# Exploring a minibinder's interface with a PD(D/E)XK endonuclease domain

The target is a PD(D/E)XK endonuclease domain-containing protein from Acinetobacter sp., possibly a single domain of it: MVNLGQTRIDRQDITSRAYASEMVAMSLFIRWGYDVLQPYTPTVYDFVVLKDDTFKKVQVKSTDCGIFSLLRSGKSVQYDKKDFDYLCGVEFPNVWVIPWALIKNKTGITSNVLEKKFNDYKFDLTDPNTYKTNGNS

The starting design is a 78-residue minibinder: MELLESFRVTSKPPDPDFSRVTAFIFFLKDENGNKILLLVVTITNFKEKTKLIFFIFFYKNGGGEFEFKFEEFKLKEE

Here is the predicted structure of the unmutated complex.
């Protein structure tokens, strides 16, 4: 016998933006041909992407004010090179997917800097062509 | 509501230490011609035997800014 319990939760707060940003990031990697896995236990990264037996750890940061914090959540320390492989910065409708090596010595980054220096890593979530590539175009 | 494009992806079998994530991506147009991006994301937790299903709508409001609506459903399997 199959029992299905069902609960609807509406989320319209600051936490909802963080969740939506993480979901956006996961959907992009899924569309780009990765297996996307979320760990059961708390980790410093948000999810893992797997392709061709190689996996990468992804950390998502979102903003509505043009400034991304690159500090570890709840701490005043920078990330270690083993903490994640990609930063996924989300400011709707834009997403930047940036290898950690390019930002490892930074505590924060602005959208203006991302536009100027990291435009090659930028994707427009409202452009269907974003979902037709493998993220490396 | 008019469907412009859609994308579907399913993930491979589960890793025992991780929840599996799947997603559907829909580009829609409402009756006034406004574009809407809909994400339907499912996270399956094999340890808890639950599924979380997220509906995320992205659209431009009357002021030209992007907004979203986020709905979550939790299903438990036995």
């Amino acid at each position: 016998m199959v029992n299905l319990g069902q609960t609807r939760i509406d989320r319209q707060d600051i936490t909802s933006r963080a969740y939506a940003s993480e979901m956006v990031a996961m959907s992009l990697f899924i569309r780009w041909g990765y297996d996307v896995l979320q760990p059961y236990t708390p980790t410093v990264y948000d999810f893992v992407v797997l392709k061709d037996d190689t996996f990468k750890k992804v950390q998502v940061k979102s903003t509505d004010c043009g400034i991304f914090s690159l500090l570890r959540s709840g701490k005043s320390v920078q990330y270690d090179k083993k903490d994640f492989d990609y930063l996924c910065g989300v400011e709707f409708p834009n997403v930047w997917v940036i290898p950690w090596a390019l930002i490892k010595n930074k505590t924060g980054i602005t959208s203006n800097v991302l536009e100027k220096k990291f435009n090659d890593y930028k994707f427009d979530l409202t452009d269907p062509n974003t979902y037709k590539t493998n993220g490396n175009s | 509501m008019e469907l412009l494009e859609s994308f579907r992806v399913t993930s491979k079998p589960p890793d025992p230490d991780f929840s599996r994530v799947t997603a559907f991506i829909f580009f829609l147009k409402d009756e006034n011609g406004n574009k809407i991006l809909l994400l339907v994301v499912t996270i399956t937790n094999f340890k808890e035997k639950t599924k979380l299903i997220f509906f995320i709508f992205f659209y431009k409001n009357g002021g030209g800014e992007f907004e979203f609506k986020f709905e979550e459903f939790k299903l438990k399997e036995e």

The binder lays four strands across a largely hydrophobic helical face that includes target Ala20, Met23, Val24 and Ile30. Its first strand pairs with the backbone of target Val36 and Gln38, near Tyr40, while other side chains reach target Phe92, Thr126 and Tyr131. All complexes here are modeled, so structures and binding outcomes are predictions rather than measurements.

Each mutant is made from the working design, the best so far. Mutations always refer to the binder.

## F18I and I43V

F18I with I43V is predicted to impair binding. Binder Phe18 rests against target Leu37, Gln38, Pro39 and Val48, and binder Ile43 against target Met23. Smaller side chains may underfill these sites, but the mutant cannot be placed reliably.

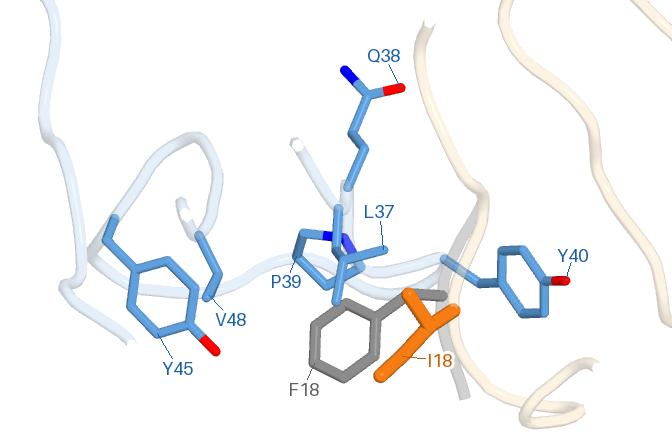
F18I near target Leu37, Pro39 and Val48, with the old side chain gray, the new one orange and target residues blue. Throughout, dashed lines are the polar contacts of just the one model drawn; a bond that most other predictions lack is treated as absent in the text.

## E5Q, S19E and F70H

With E5Q, S19E and F70H, predicted binding is much weaker. The mutations remove the charge that pairs with target Lys132, add an acid beside target Gln38, and make the ring against target Arg11 and Tyr19 more polar. Without a dependable pose, the cause remains open.

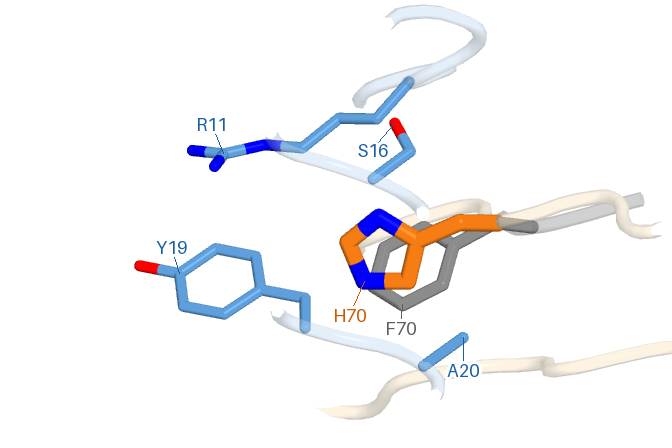
F70H laid onto the working design's pose, near target Arg11 and Tyr19.

## N45F

The N45F mutant is expected to be a far weaker binder. Binder Asn45, on the second strand, lies against target Tyr40. A bulky ring might crowd the nearby hydrogen bonds to that tyrosine, though the mutant's placement is uncertain.

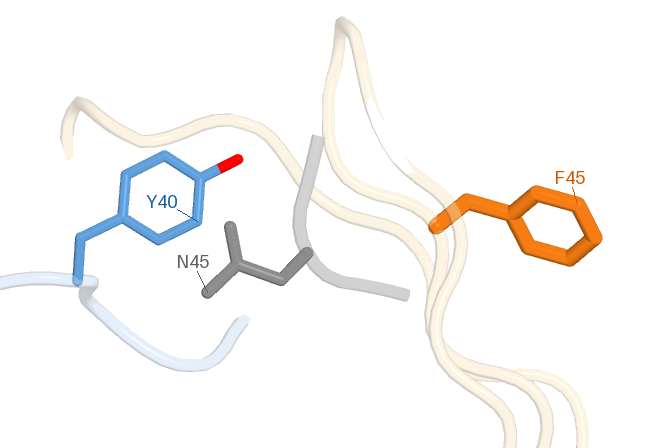
N45F superimposed on the working design's pose beside target Tyr40.

## R20W, A23V and F70A

Predicted affinity is far lower with R20W, A23V and F70A. Two first-strand side chains grow, including the one facing target Ser27, while the fourth strand loses its ring against target Tyr19. Crowding and lost packing are both plausible, but no trustworthy complex emerges to distinguish them.

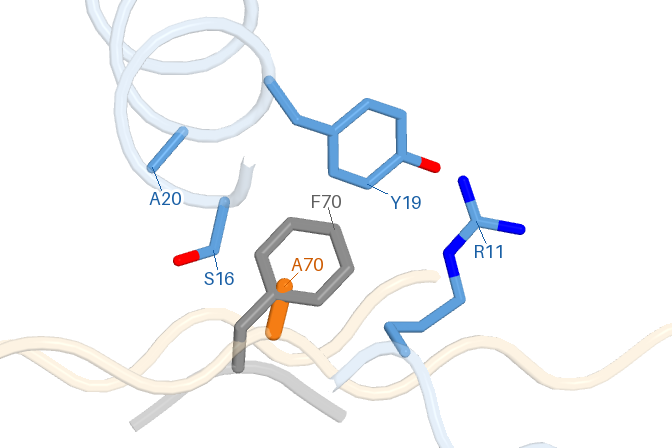
F70A beside target Arg11, Tyr19 and Ala20.

## S19R

S19R is predicted to improve binding. Like serine, binder Arg19 pairs with the backbone of target Gln38. Its longer side chain also lies along target Gln38 and Tyr40 and donates a hydrogen bond to the Pro39 backbone, probably reinforcing the strand pairing. S19R enters the working design.

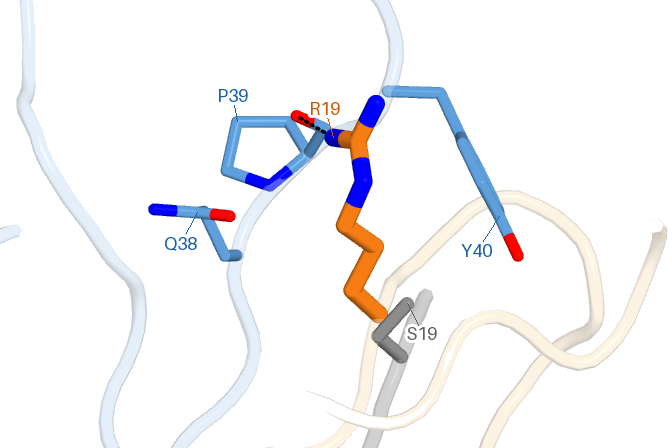
S19R with target Gln38, Pro39 and Tyr40.

## L37H, L39V and E72Q

Together, L37H, L39V and E72Q are predicted to be tolerated. Binder residue 37 trades target Phe92 and Leu125 for Thr126, binder Val39 still reaches target Val24, and binder residue 72 only grazes the target either way. With no net gain, none is kept.

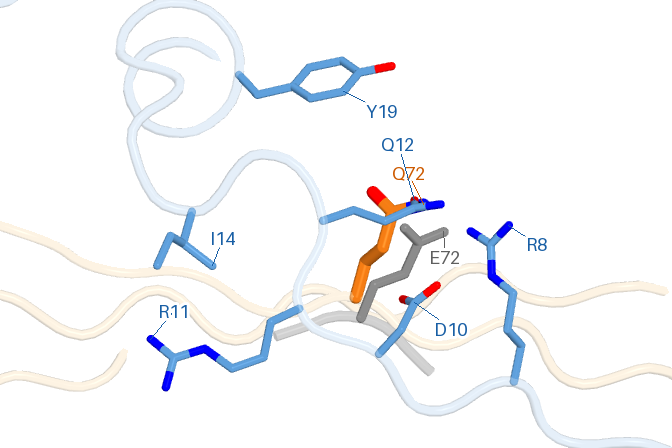
E72Q near target Arg8, Asp10 and Arg11.

## F27H and F70M

F27H and F70M leave predicted affinity about the same. Binder His27 retains target Pro128 and Tyr131 but loses Thr126. Binder Met70 covers target Tyr19 and Ala20 as phenylalanine does, suggesting that a flexible hydrophobic chain can replace the ring. Neither mutation is adopted.

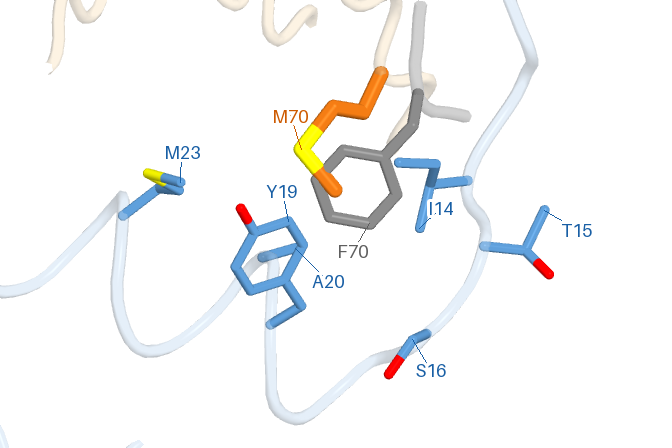
F70M near target Tyr19, Ala20 and Met23.

## L39I, F58Y and F66W

The mutant carrying L39I, F58Y and F66W is expected to be a stronger binder. Binder Ile39 keeps target Val24, binder Tyr58 keeps target Val24 and Phe92, and binder Trp66 holds target Phe92 while exchanging Pro93 for Thr126. The larger aromatics may cover this patch better, although their contributions are not separated here. All three are carried forward.

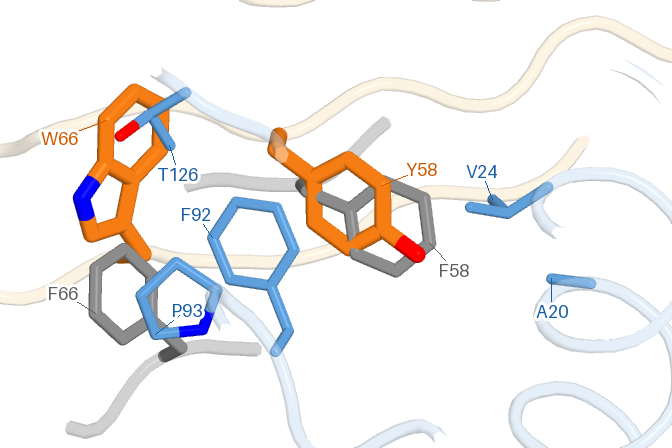
F66W and F58Y around target Val24, Phe92 and Thr126.

## I25P and V41M

Predicted binding is essentially unchanged by I25P and V41M. Binder residue 25 loses target Ser27, while binder Met41 extends beyond target Met23 to Met26 and Ser27. The pose shifts, and gains may offset losses. The working design stays as it is.

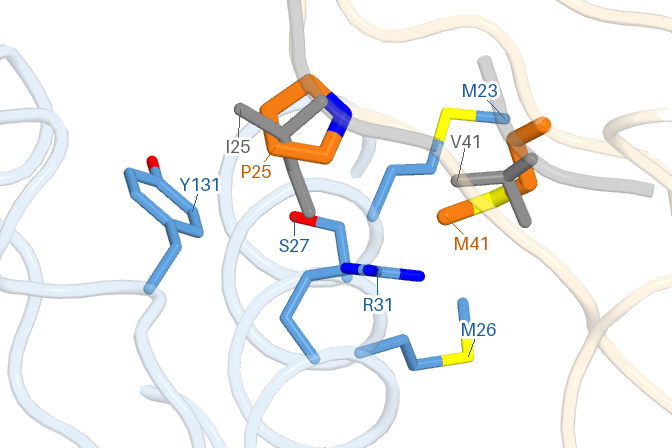
I25P and V41M with target Met23, Ser27 and Tyr131.

## I56A

I56A is predicted to be damaging. On the third strand, binder Ile56 spans target Ala20, Met23 and Val24, whereas alanine merely brushes Ala20. This nonpolar patch appears to need more bulk than a methyl group supplies.

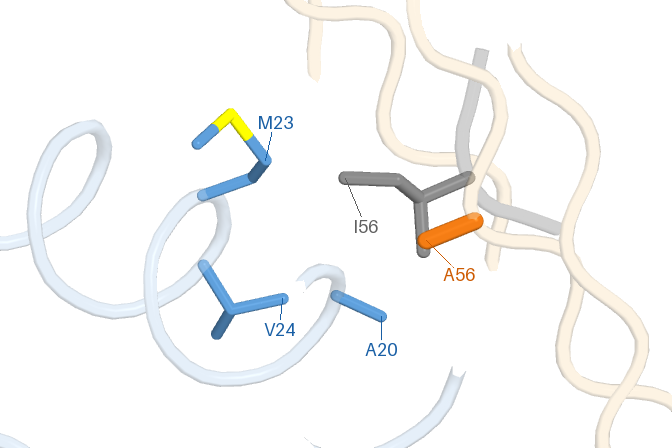
I56A opposite target Ala20, Met23 and Val24.

## V41S and F70K

V41S with F70K is predicted to impair binding severely. Binder Ser41 scarcely reaches target Met23. Binder Lys70 gains a hydrogen bond to the target Ile14 backbone but leaves Ser16 and Ala20, and the pose moves. The polar replacements probably sacrifice more hydrophobic packing than that bond repays.

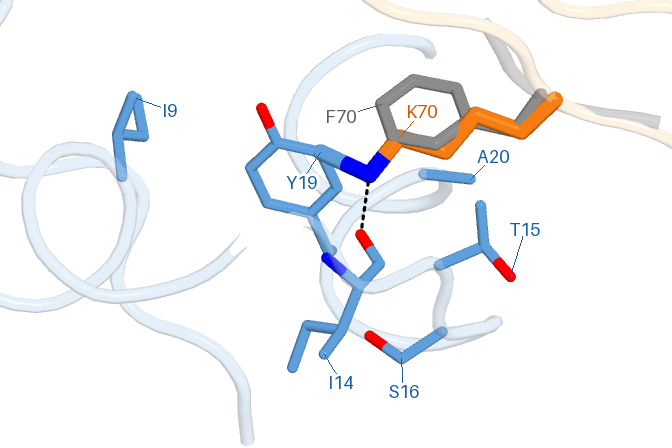
F70K among target Ile14, Thr15, Tyr19 and Ala20.

## I39V

I39V is predicted to be tolerated, without benefit. Both β-branched side chains touch target Val24, so isoleucine's extra carbon seems dispensable. The working design retains Ile39.

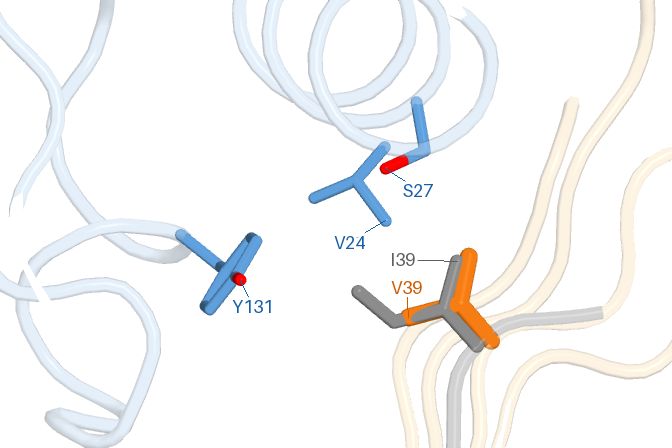
I39V near target Val24, Ser27 and Tyr131.

## A23L and F54Y

With A23L and F54Y, predicted affinity is much lower. Binder Leu23 newly reaches target Ile30, and binder Tyr54 hydrogen-bonds to target Tyr19. However, binder Val21 loses its backbone pairing with target Val36, and some packing on target Met23 and Val24 disappears. The added bulk may prop the sheet away from the target.

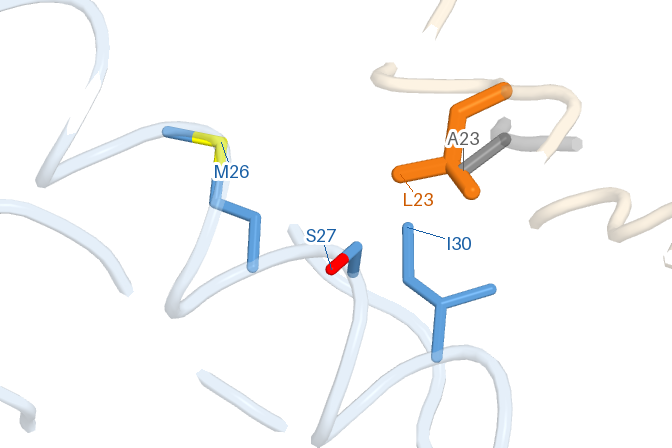
A23L facing target Met26, Ser27 and Ile30.

## R19W, Y58T and F70W

R19W, Y58T and F70W together are predicted to be highly damaging. They remove the arginine that bonds to target Pro39, shrink the side chain on target Val24 and Phe92, and enlarge the one on target Tyr19. The resulting model is too uncertain to show which matters most.

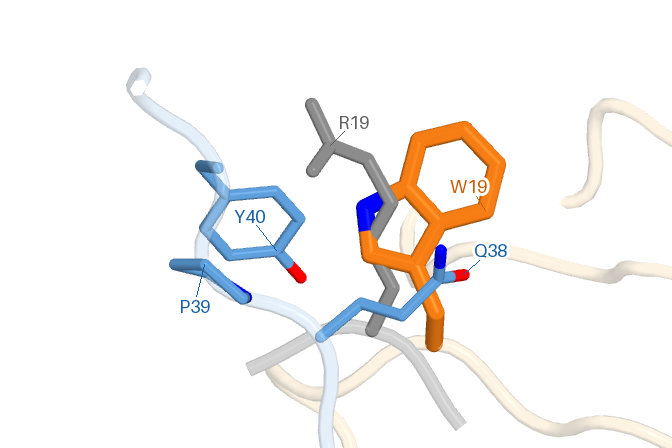
R19W beside target Gln38, Pro39 and Tyr40.

## R19Q and Y58F

Predicted binding is weaker for R19Q with Y58F. Binder Gln19 hydrogen-bonds to target Gln38 but lacks arginine's bond to Pro39. Binder Phe58 still meets target Val24 and Phe92. The missing bond is a plausible cause, although losing the tyrosine hydroxyl may also contribute.

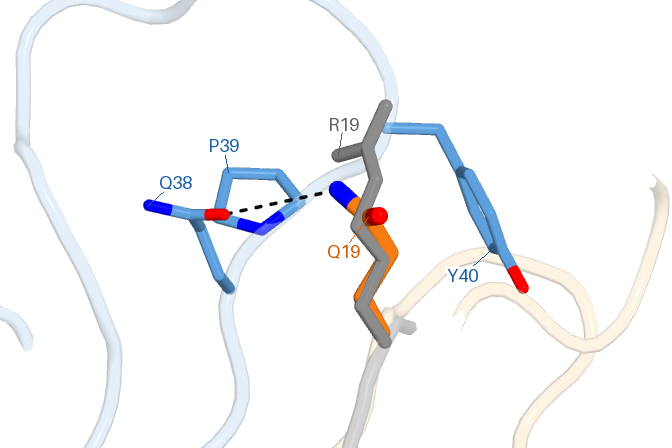
R19Q alongside target Gln38, Pro39 and Tyr40.

## L37W and Y58I

Combining L37W and Y58I is expected to give a weaker binder. Binder Trp37 gains a hydrogen bond to the target Leu125 backbone, but both it and binder Trp66 lose target Phe92. Binder Ile58 no longer reaches target Val24. Poorer coverage of this hydrophobic patch may explain the decline.

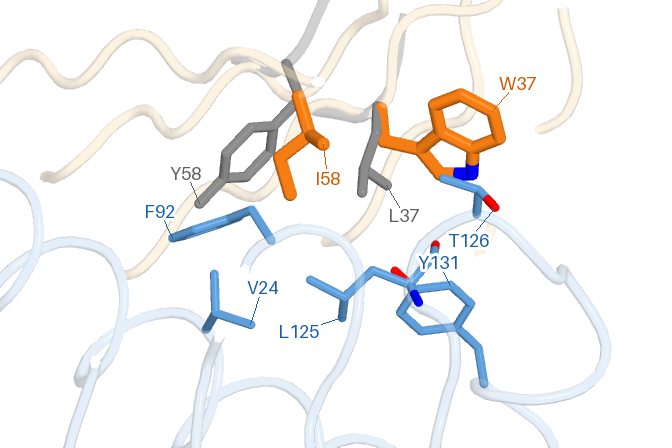
L37W and Y58I near target Val24, Phe92 and Leu125.

## F68L and E71A

Predicted affinity is higher with F68L and E71A, both on the fourth strand. Binder Leu68 keeps target Ala20 but gives up Ser16 and Arg17, and binder Ala71 makes only glancing contact. The pose shifts: binder Phe7 disengages, while binder Leu4, Ser6 and Arg8 meet target Tyr131, Arg31 and Gly33, respectively. The local contacts do not explain the gain, though this rearrangement might. Both mutations join the working design.

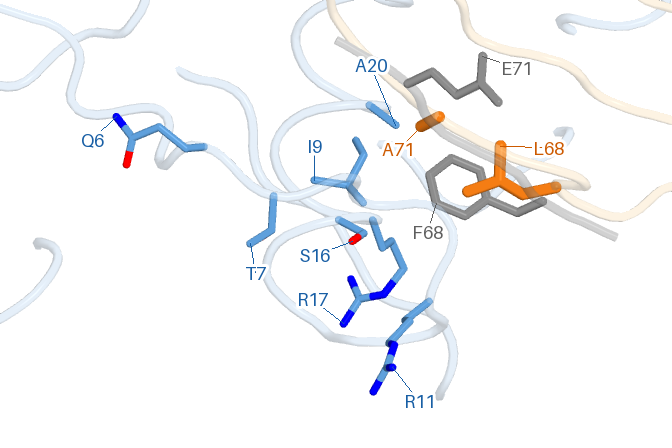
F68L and E71A with target Ile9, Ser16, Arg17 and Ala20.

## L68F and F73I

L68F with F73I makes little difference to predicted binding. The restored binder Phe68 covers target Thr15, Ser16, Arg17 and Ala20, while binder residue 73 loses target Leu4 and Ile9. These effects may cancel, so leucine's superiority at binder position 68 is unproven. Neither mutation is kept.

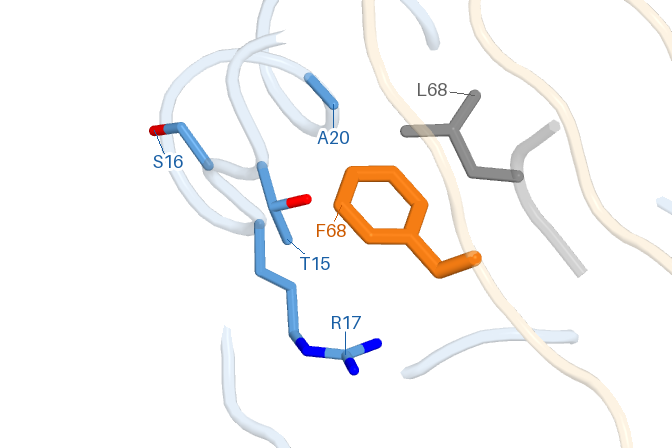
L68F beside target Thr15, Ser16, Arg17 and Ala20.

## K60L

K60L is predicted to impair binding. Neither side chain at this third-strand position consistently touches the target. Binder Leu52 and Phe54 lose target Leu4, which suggests an indirect effect, but the contacts do not reveal its cause.

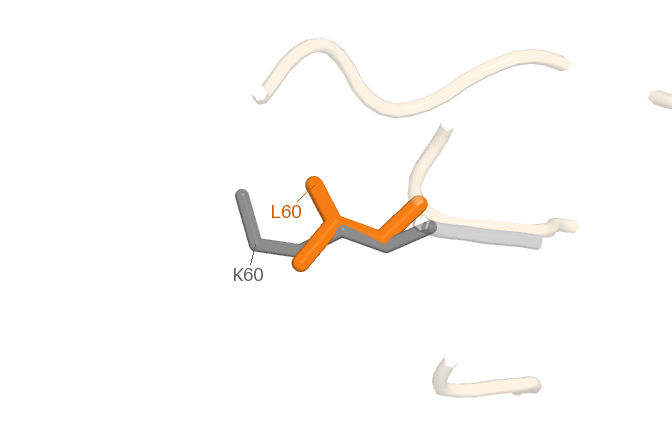
K60L, with no target residue close enough to draw.

## What this target wants from a binder

The best design carries S19R, L39I, F58Y, F66W, F68L and E71A, and its predicted binding is far stronger than the starting design's, with a confidently modeled interface.

Final sequence: MELLESFRVTSKPPDPDFRRVTAFIFFLKDENGNKILLIVVTITNFKEKTKLIFFIFYYKNGGGEWELKFAEFKLKEE

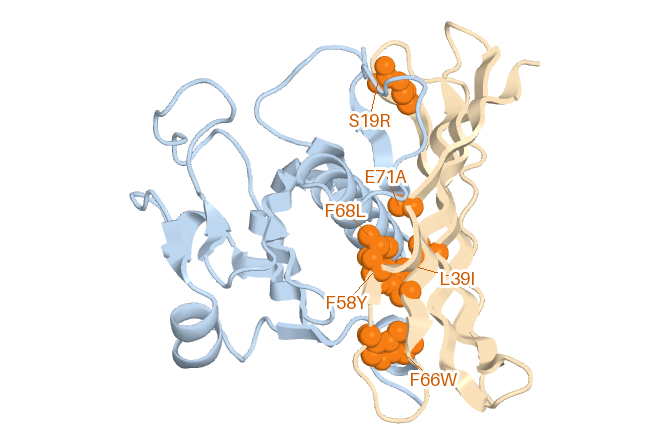
The final complex, with the target pale blue, the binder pale orange and the mutated side chains as orange spheres.

The predictions favor a binder edge that pairs with the target backbone from Val36 to Tyr40. Binder Phe18 and Val21 supply hydrophobic packing there, and arginine is the preferred residue tried at position 19, where it reaches target Pro39. Binder Asn45 fares much better than phenylalanine beside target Tyr40.

Over target Ala20, Met23 and Val24, the predictions favor fitted hydrophobic side chains at binder positions 39, 41, 43, 54 and 56. The evidence is most direct for Ile56, while position 39 accepts isoleucine or valine. Aromatics at binder positions 58 and 66 appear to suit the patch around target Phe92. Binder position 70 accepts phenylalanine or methionine. Other replacements there fare badly, but always alongside other mutations, and binder Phe70 is not a steady contact in the final pose.

The models argue against shrinking the central hydrophobic side chains or making them polar, enlarging binder positions 23 and 54 together, and replacing binder Lys60 with leucine. A new hydrogen bond is not expected to help if it costs the strand pairing or the hydrophobic packing already in place.